A leucine on a loop near the target's N terminus offers a hydrophobic foothold beside a helical surface of mixed nonpolar and charged side chains. The target is a helix-turn-helix domain protein from Eubacteriales, and the binder is a nanobody. All structures, and every judgement that binding rises, falls or holds, are computed rather than measured.

Target: MSQSALTFGNFINKKRKIKGITQKNVADALGVTTVYVCDIEKNRRYPPTKGDMLSKLAKILTLNEDEKNILYDLAGSDKGCAPPDLTEYIMSSDIIRTALRTAKKKATTDDWQQFIDNLHKK

Starting nanobody: QVQLVESGGGLVQAGGSLRLSCAASGYIDGVLRMGWFRQAPGKEREGVAAMFYHRDYSLYADSVKGRFTISRDKGKNTVYLQMDSLKPEDTATYYCAAKVYSRARGFSYQWGQGTQVTVSS

Structure prediction before any mutation:
Amino acid sequence: MSQSALTFGNFINKKRKIKGITQKNVADALGVTTVYVCDIEKNRRYPPTKGDMLSKLAKILTLNEDEKNILYDLAGSDKGCAPPDLTEYIMSSDIIRTALRTAKKKATTDDWQQFIDNLHKK
Amino acid sequence: QVQLVESGGGLVQAGGSLRLSCAASGYIDGVLRMGWFRQAPGKEREGVAAMFYHRDYSLYADSVKGRFTISRDKGKNTVYLQMDSLKPEDTATYYCAAKVYSRARGFSYQWGQGTQVTVSS
Repeated sequence: MSQSALTFGNFINKKRKIKGITQKNVADALGVTTVYVCDIEKNRRYPPTKGDMLSKLAKILTLNEDEKNILYDLAGSDKGCAPPDLTEYIMSSDIIRTALRTAKKKATTDDWQQFIDNLHKK
Repeated sequence: QVQLVESGGGLVQAGGSLRLSCAASGYIDGVLRMGWFRQAPGKEREGVAAMFYHRDYSLYADSVKGRFTISRDKGKNTVYLQMDSLKPEDTATYYCAAKVYSRARGFSYQWGQGTQVTVSS
């Protein structure tokens, strides 16, 4: 029995209601049953973590970039894993994994901030 | 590992306001988001508001939208819940909560002790 209301399910429910669409509308767009969507919103089912389903959900709910990141963060934390979009990115290249392992050993918060700033200059 | 201390509860007349505070200490690096839950006698605990730690993004339960505002203090690990236009239905014990990741425990909620809010008619 779920005790939490500030979860992936709550976020989906809120955004769906703001957009003014039904659980059936979401289910049809995702290719799932309405019961599946209902179970997700009521926290009776873990969030889907395949990047395709979450990206489709973000599109249907018309989420902006910050809201997409929230969606992925909630999906990961509620299922007990890393955000799925980051998981896919990490697995896309050996250099990314090498960089993250190096950073794990050596990087400070200031190093990460400098990295972000440098990327924004591009 | 994170300690949460609430303050600011009390008795207020309908239509009034209260401001709850939640100070976080200890292992802050793992905090993903902070927020407020409430539980009235005989009811399930429900989420009221949450704020994502490194984003200026907030979520609210429908029942408090437009009346409650969650915010944080820059430079302190403290979140606030400003509660305006209070109704008797808002009467509950309010709990500060943090969603936390740690290597030892994985994902978990950490809870404060709770503070009572009573709204009289």

Numbering runs sequentially along each chain, not by an antibody scheme. That leucine, target Leu6, initially lies against binder Phe37 and Ala50. The nanobody's CDR2 covers target Phe11, Ile70 and Leu74, while Arg33 in CDR1 pairs with target Asp78.

## Candidate 1

Arginine 33 to glycine, phenylalanine 52 to tryptophan, arginine 55 to lysine and lysine 99 to leucine leave predicted binding essentially unchanged. Gly33 gives up the salt bridge to target Asp78, but the larger Trp52 ring adds target Leu6 and Phe11 to its contacts. Lys55 switches from target Asp73 to Asp66, and binder His54 gains hydrogen bonds nearby. Gains and losses plausibly cancel, and the parent sequence stays.

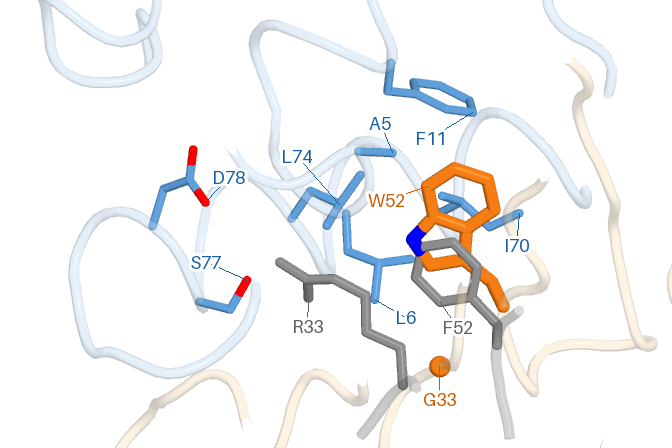
Phenylalanine 52 to tryptophan and arginine 33 to glycine, with old side chains gray, new ones orange and target residues, including Leu6, Phe11 and Asp78, blue. The close-ups each come from a single predicted structure, whose polar contacts are dashed; the text follows the consensus of the predictions, so the two can differ.

## Candidate 2

With leucine 32 to isoleucine, arginine 33 to lysine, phenylalanine 52 to tyrosine and leucine 59 to phenylalanine, the modelled interaction gets far weaker. These look conservative, yet they alter the side chains meeting target Asp78, Ile70 and Phe11. No reliable pose emerges to show which matters.

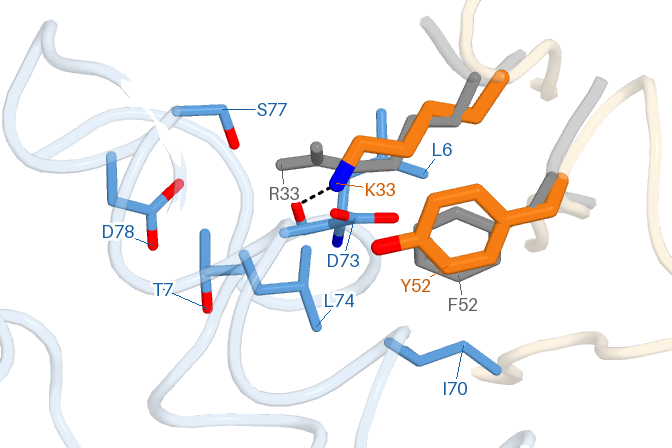
Arginine 33 to lysine and phenylalanine 52 to tyrosine, near target Ile70, Leu74 and Asp78.

## Candidate 3

The candidate carrying arginine 55 to asparagine, serine 108 to threonine and tyrosine 109 to methionine is predicted to bind much more tightly. Arg55 lay against target Ile70 and paired with Asp73; the shorter Asn55 hydrogen-bonds to target Asp66 instead. Flexible Met109 settles against target Leu6, which the tyrosine only grazed, while Thr108 makes no lasting contact. Either new interaction could explain the gain, and all three mutations enter the parent sequence.

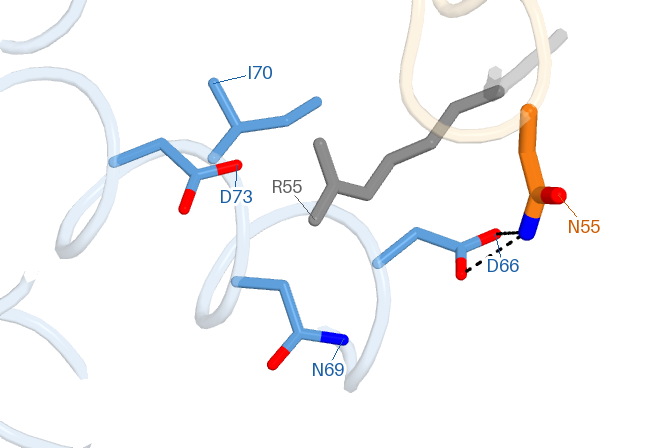
Arginine 55 to asparagine, beside target Asp66, Ile70 and Asp73.

## Candidate 4

Histidine 54 to serine, phenylalanine 107 to tryptophan and methionine 109 to tyrosine reduce predicted binding. His54 hydrogen-bonded to target Asp66 and Asn69, and serine seems too short to follow. Tyr109 loses hold of target Leu6. A new hydrogen bond from Trp107 to the backbone of target Cys81 apparently cannot compensate.

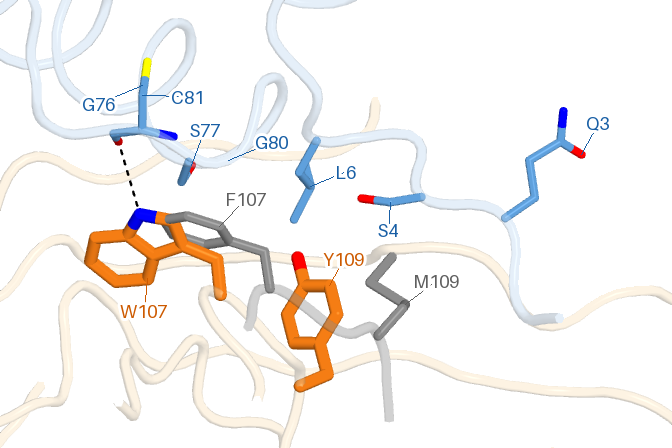
Phenylalanine 107 to tryptophan and methionine 109 to tyrosine, with target Leu6, Ser77 and Cys81.

## Candidate 5

For valine 31 to isoleucine, methionine 34 to valine and phenylalanine 107 to tryptophan, the predicted effect is strongly negative. Trp107 keeps target Ser77 and Gly80 but loses Cys81. Neither new CDR1 residue holds the target, yet their neighbour Arg33 loses packing against target Leu6 and Leu74 and its bond to Ser77, suggesting that the loop shifts.

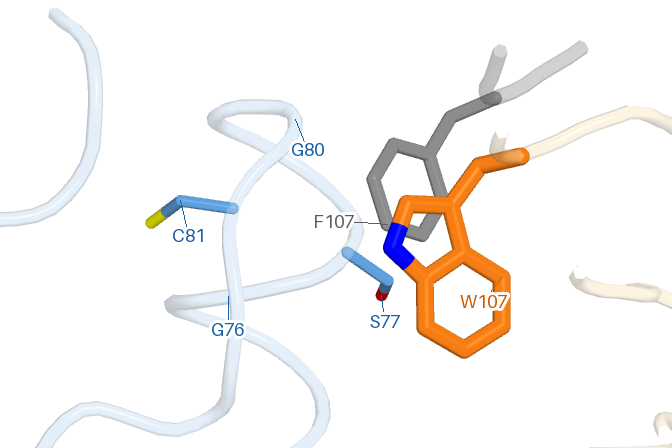
Phenylalanine 107 to tryptophan, beside target Ser77, Gly80 and Cys81.

## Candidate 6

Combining phenylalanine 52 to arginine, tyrosine 57 to tryptophan and leucine 59 to tyrosine greatly underperforms in silico. The complex cannot be placed with confidence. Putting a charge where Phe52 covered target Ile70 and Leu74 is probably costly, as is removing the tyrosine that bonded to target Lys15 and Glu67.

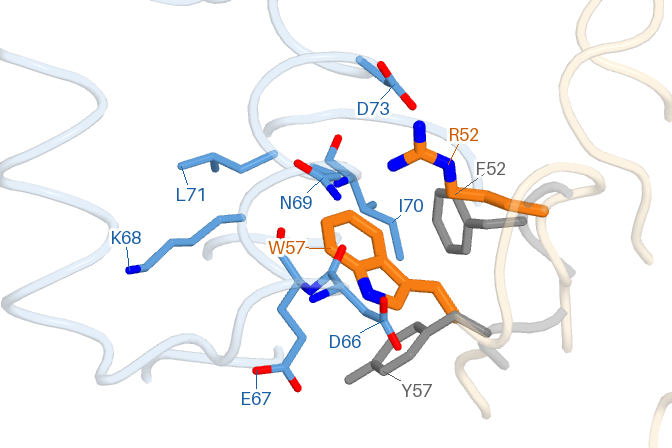
Tyrosine 57 to tryptophan and phenylalanine 52 to arginine, laid onto the parent pose near target Glu67 and Ile70.

## Candidate 7

Arginine 33 to valine, phenylalanine 52 to proline, histidine 54 to glutamate and alanine 97 to arginine sharply reduce predicted binding. Without a dependable pose, the reasons are inferred: proline removes the aromatic cover over target Ile70 and Leu74, and Glu54 would face the like charge of target Asp66.

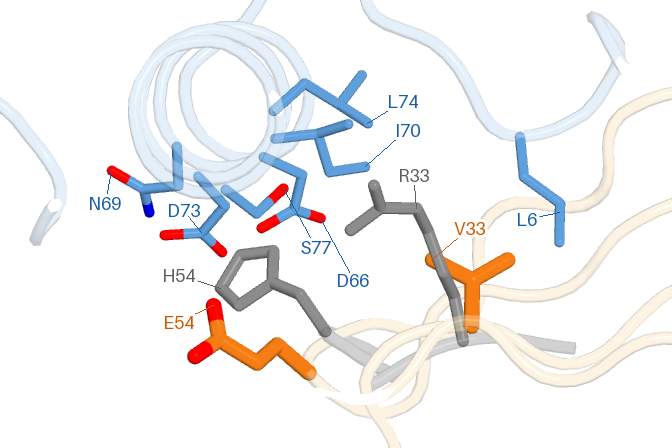
Histidine 54 to glutamate and arginine 33 to valine, laid onto the parent pose near target Leu6, Asp66 and Asn69.

## Candidate 8

After leucine 32 to phenylalanine, glycine 35 to arginine, histidine 54 to lysine and leucine 59 to glutamine, the nanobody is predicted to bind far more weakly. Its placement is uncertain. Arg35 may crowd target Leu6, and polar Gln59 is probably a poorer partner for target Phe11.

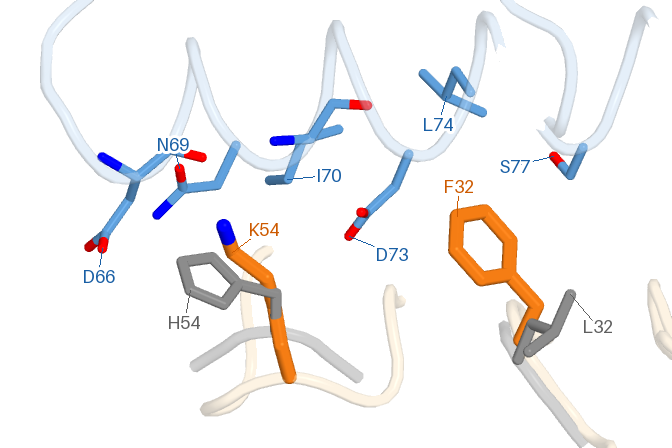
Histidine 54 to lysine and leucine 32 to phenylalanine, overlaid on the parent pose with target Asp66, Asn69 and Ser77.

## Candidate 9

Arginine 33 to lysine, glycine 35 to alanine and tyrosine 57 to aspartate make the modelled interaction much weaker. No convincing pose is found. Asp57 would remove the ring lying against target Ile70 and bring a carboxylate toward target Glu67, though the CDR1 mutations may also contribute.

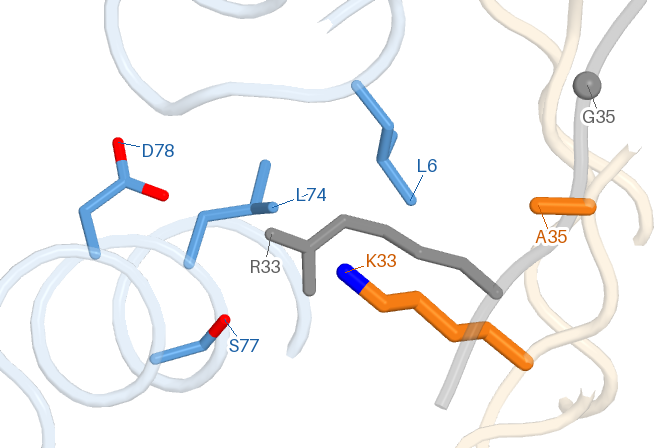
Arginine 33 to lysine and glycine 35 to alanine, near target Leu6, Ser77 and Asp78.

## Candidate 10

Asparagine 55 to aspartate, tyrosine 57 to histidine and leucine 59 to proline have a large negative predicted effect. The geometry is unresolved, but Asp55 could repel target Asp66, histidine may fall short of target Lys15 and Glu67, and proline could distort the binder strand facing target Phe11.

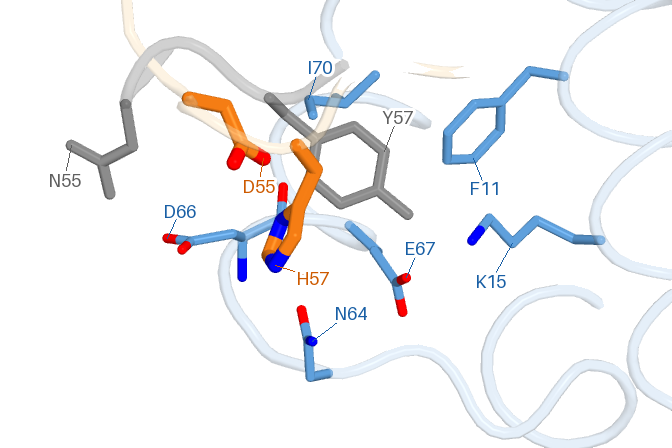
Tyrosine 57 to histidine and asparagine 55 to aspartate, laid onto the parent pose beside target Lys15, Asp66 and Glu67.

## Candidate 11

With glycine 35 to alanine, phenylalanine 52 to leucine and tyrosine 57 to aspartate, predicted binding is greatly reduced. There is no trustworthy pose to inspect, but removing both Phe52 and Tyr57 would plausibly leave target Ile70 poorly covered.

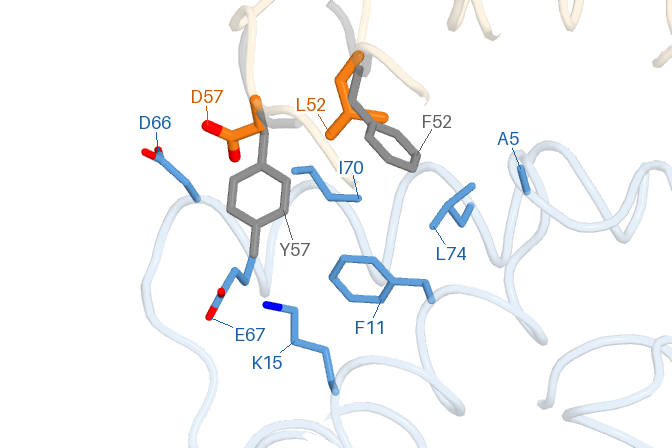
Tyrosine 57 to aspartate and phenylalanine 52 to leucine, overlaid on the parent pose near target Glu67, Ile70 and Leu74.

## Candidate 12

The set of histidine 54 to tyrosine, asparagine 55 to arginine, phenylalanine 107 to tryptophan and threonine 108 to serine underperforms in silico by a wide margin. Arg55 regains its salt bridge to target Asp73, but the hydrogen bonds to target Asp66 and Asn69 disappear. Binder Phe37 and Met109 both release target Leu6, and binder Arg103 approaches target Lys104, a likely repulsion.

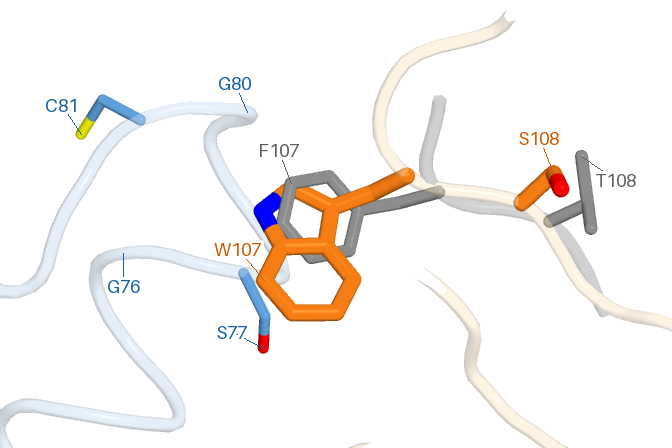
Phenylalanine 107 to tryptophan and threonine 108 to serine, with target Ser77, Gly80 and Cys81.

## Candidate 13

Arginine 33 to valine, methionine 34 to valine, phenylalanine 107 to tryptophan and methionine 109 to tyrosine improve predicted binding. Val33 and Tyr109 rest against target Leu6, Val34 only brushes it, and Trp107 lies on target Ser77. Binder Lys99 now fills the arginine's polar role, hydrogen-bonding to the target's Leu6 backbone and Ser77 and pairing with Asp78. Asn55 loses its bond to target Asp66.

Each mutation has appeared in a losing candidate, so context seems decisive; perhaps the small valine makes room for Lys99. All four join the parent sequence.

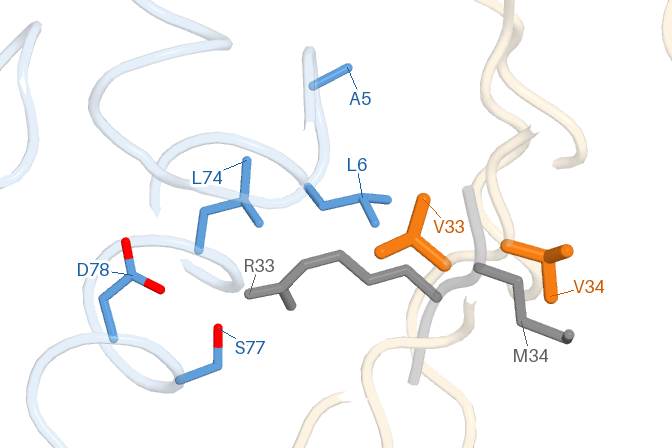
Arginine 33 to valine and methionine 34 to valine, near target Leu6, Ser77 and Asp78.

## Candidate 14

Given phenylalanine 52 to leucine, tyrosine 57 to methionine, lysine 99 to phenylalanine and tyrosine 109 to valine, the modelled interaction becomes far weaker. No pose is well supported. Phe99 cannot replace the lysine's bonds to target Ser77 and Asp78, and Met57 lacks a hydroxyl, so both polar anchors are probably lost.

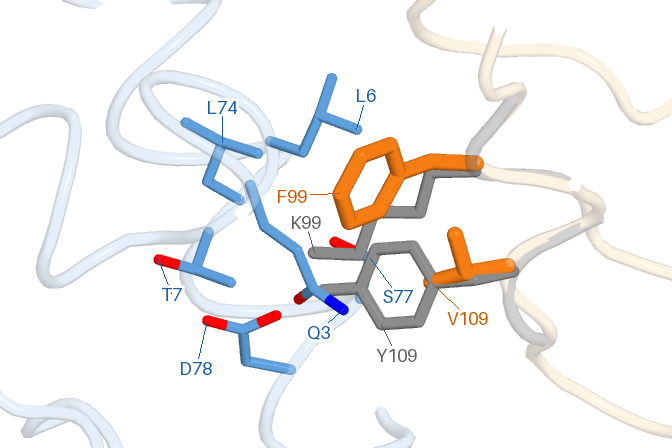
Lysine 99 to phenylalanine and tyrosine 109 to valine, laid onto the parent pose with target Leu6, Ser77 and Asp78.

## Candidate 15

Alanine 50 to threonine, tyrosine 57 to lysine and tryptophan 107 to leucine give a nanobody predicted to bind much more weakly. Lys57 might pair with target Glu67, but it would sit near target Lys15 and offer no ring to Ile70. With the pose uncertain, the cause remains open.

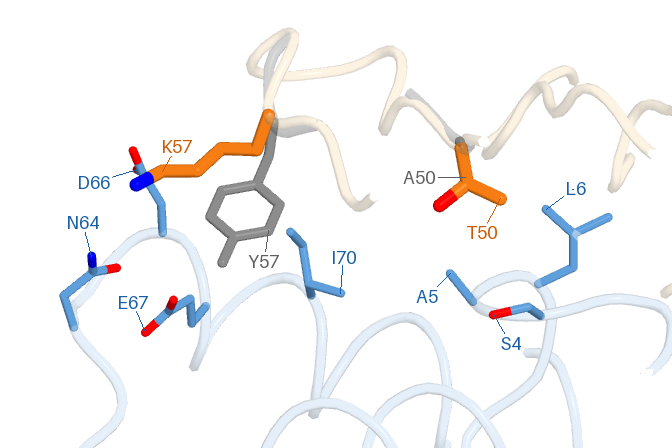
Tyrosine 57 to lysine and alanine 50 to threonine, overlaid on the parent pose near target Leu6, Glu67 and Ile70.

## The resulting design

Candidate 13 is the best overall, predicted to bind far more tightly than the start, with moderate confidence in its interface. It carries Val33, Val34, Asn55, Trp107 and Thr108, while position 109 is back to tyrosine.

Final nanobody: QVQLVESGGGLVQAGGSLRLSCAASGYIDGVLVVGWFRQAPGKEREGVAAMFYHNDYSLYADSVKGRFTISRDKGKNTVYLQMDSLKPEDTATYYCAAKVYSRARGWTYQWGQGTQVTVSS

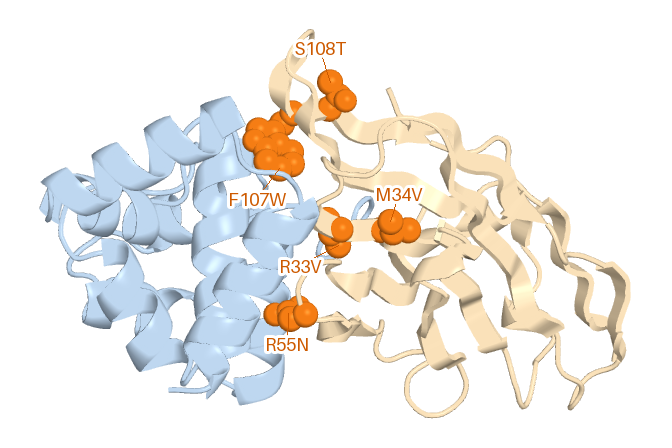
The final complex, with the target pale blue, the binder pale orange and side chains that differ from the start as orange spheres.

The predictions favor a nonpolar surround for target Leu6, here binder Val33, Phe37 and Tyr109, with Lys99 satisfying the adjacent target backbone, Ser77 and Asp78. Across the helices, they favor binder Phe52 on target Ile70 and Leu74, Leu59 on target Phe11, and Tyr57 combining ring packing with hydrogen bonds to target Lys15 and Glu67. Binder framework residues Tyr60 and Asp62 hold target Lys14.

There is some latitude: one candidate with Trp52 breaks even without either Arg33 or Lys99. Both improved designs have His54 and a small, neutral Asn55, although neither is a firm contact in the final model. The predictions disfavor replacing binder Tyr57, Leu59 or His54, enlarging Gly35, removing the ring at position 52, or aiming acids at target Asp66 and Glu67. Because every mutation comes with others, these preferences remain inferences from combinations.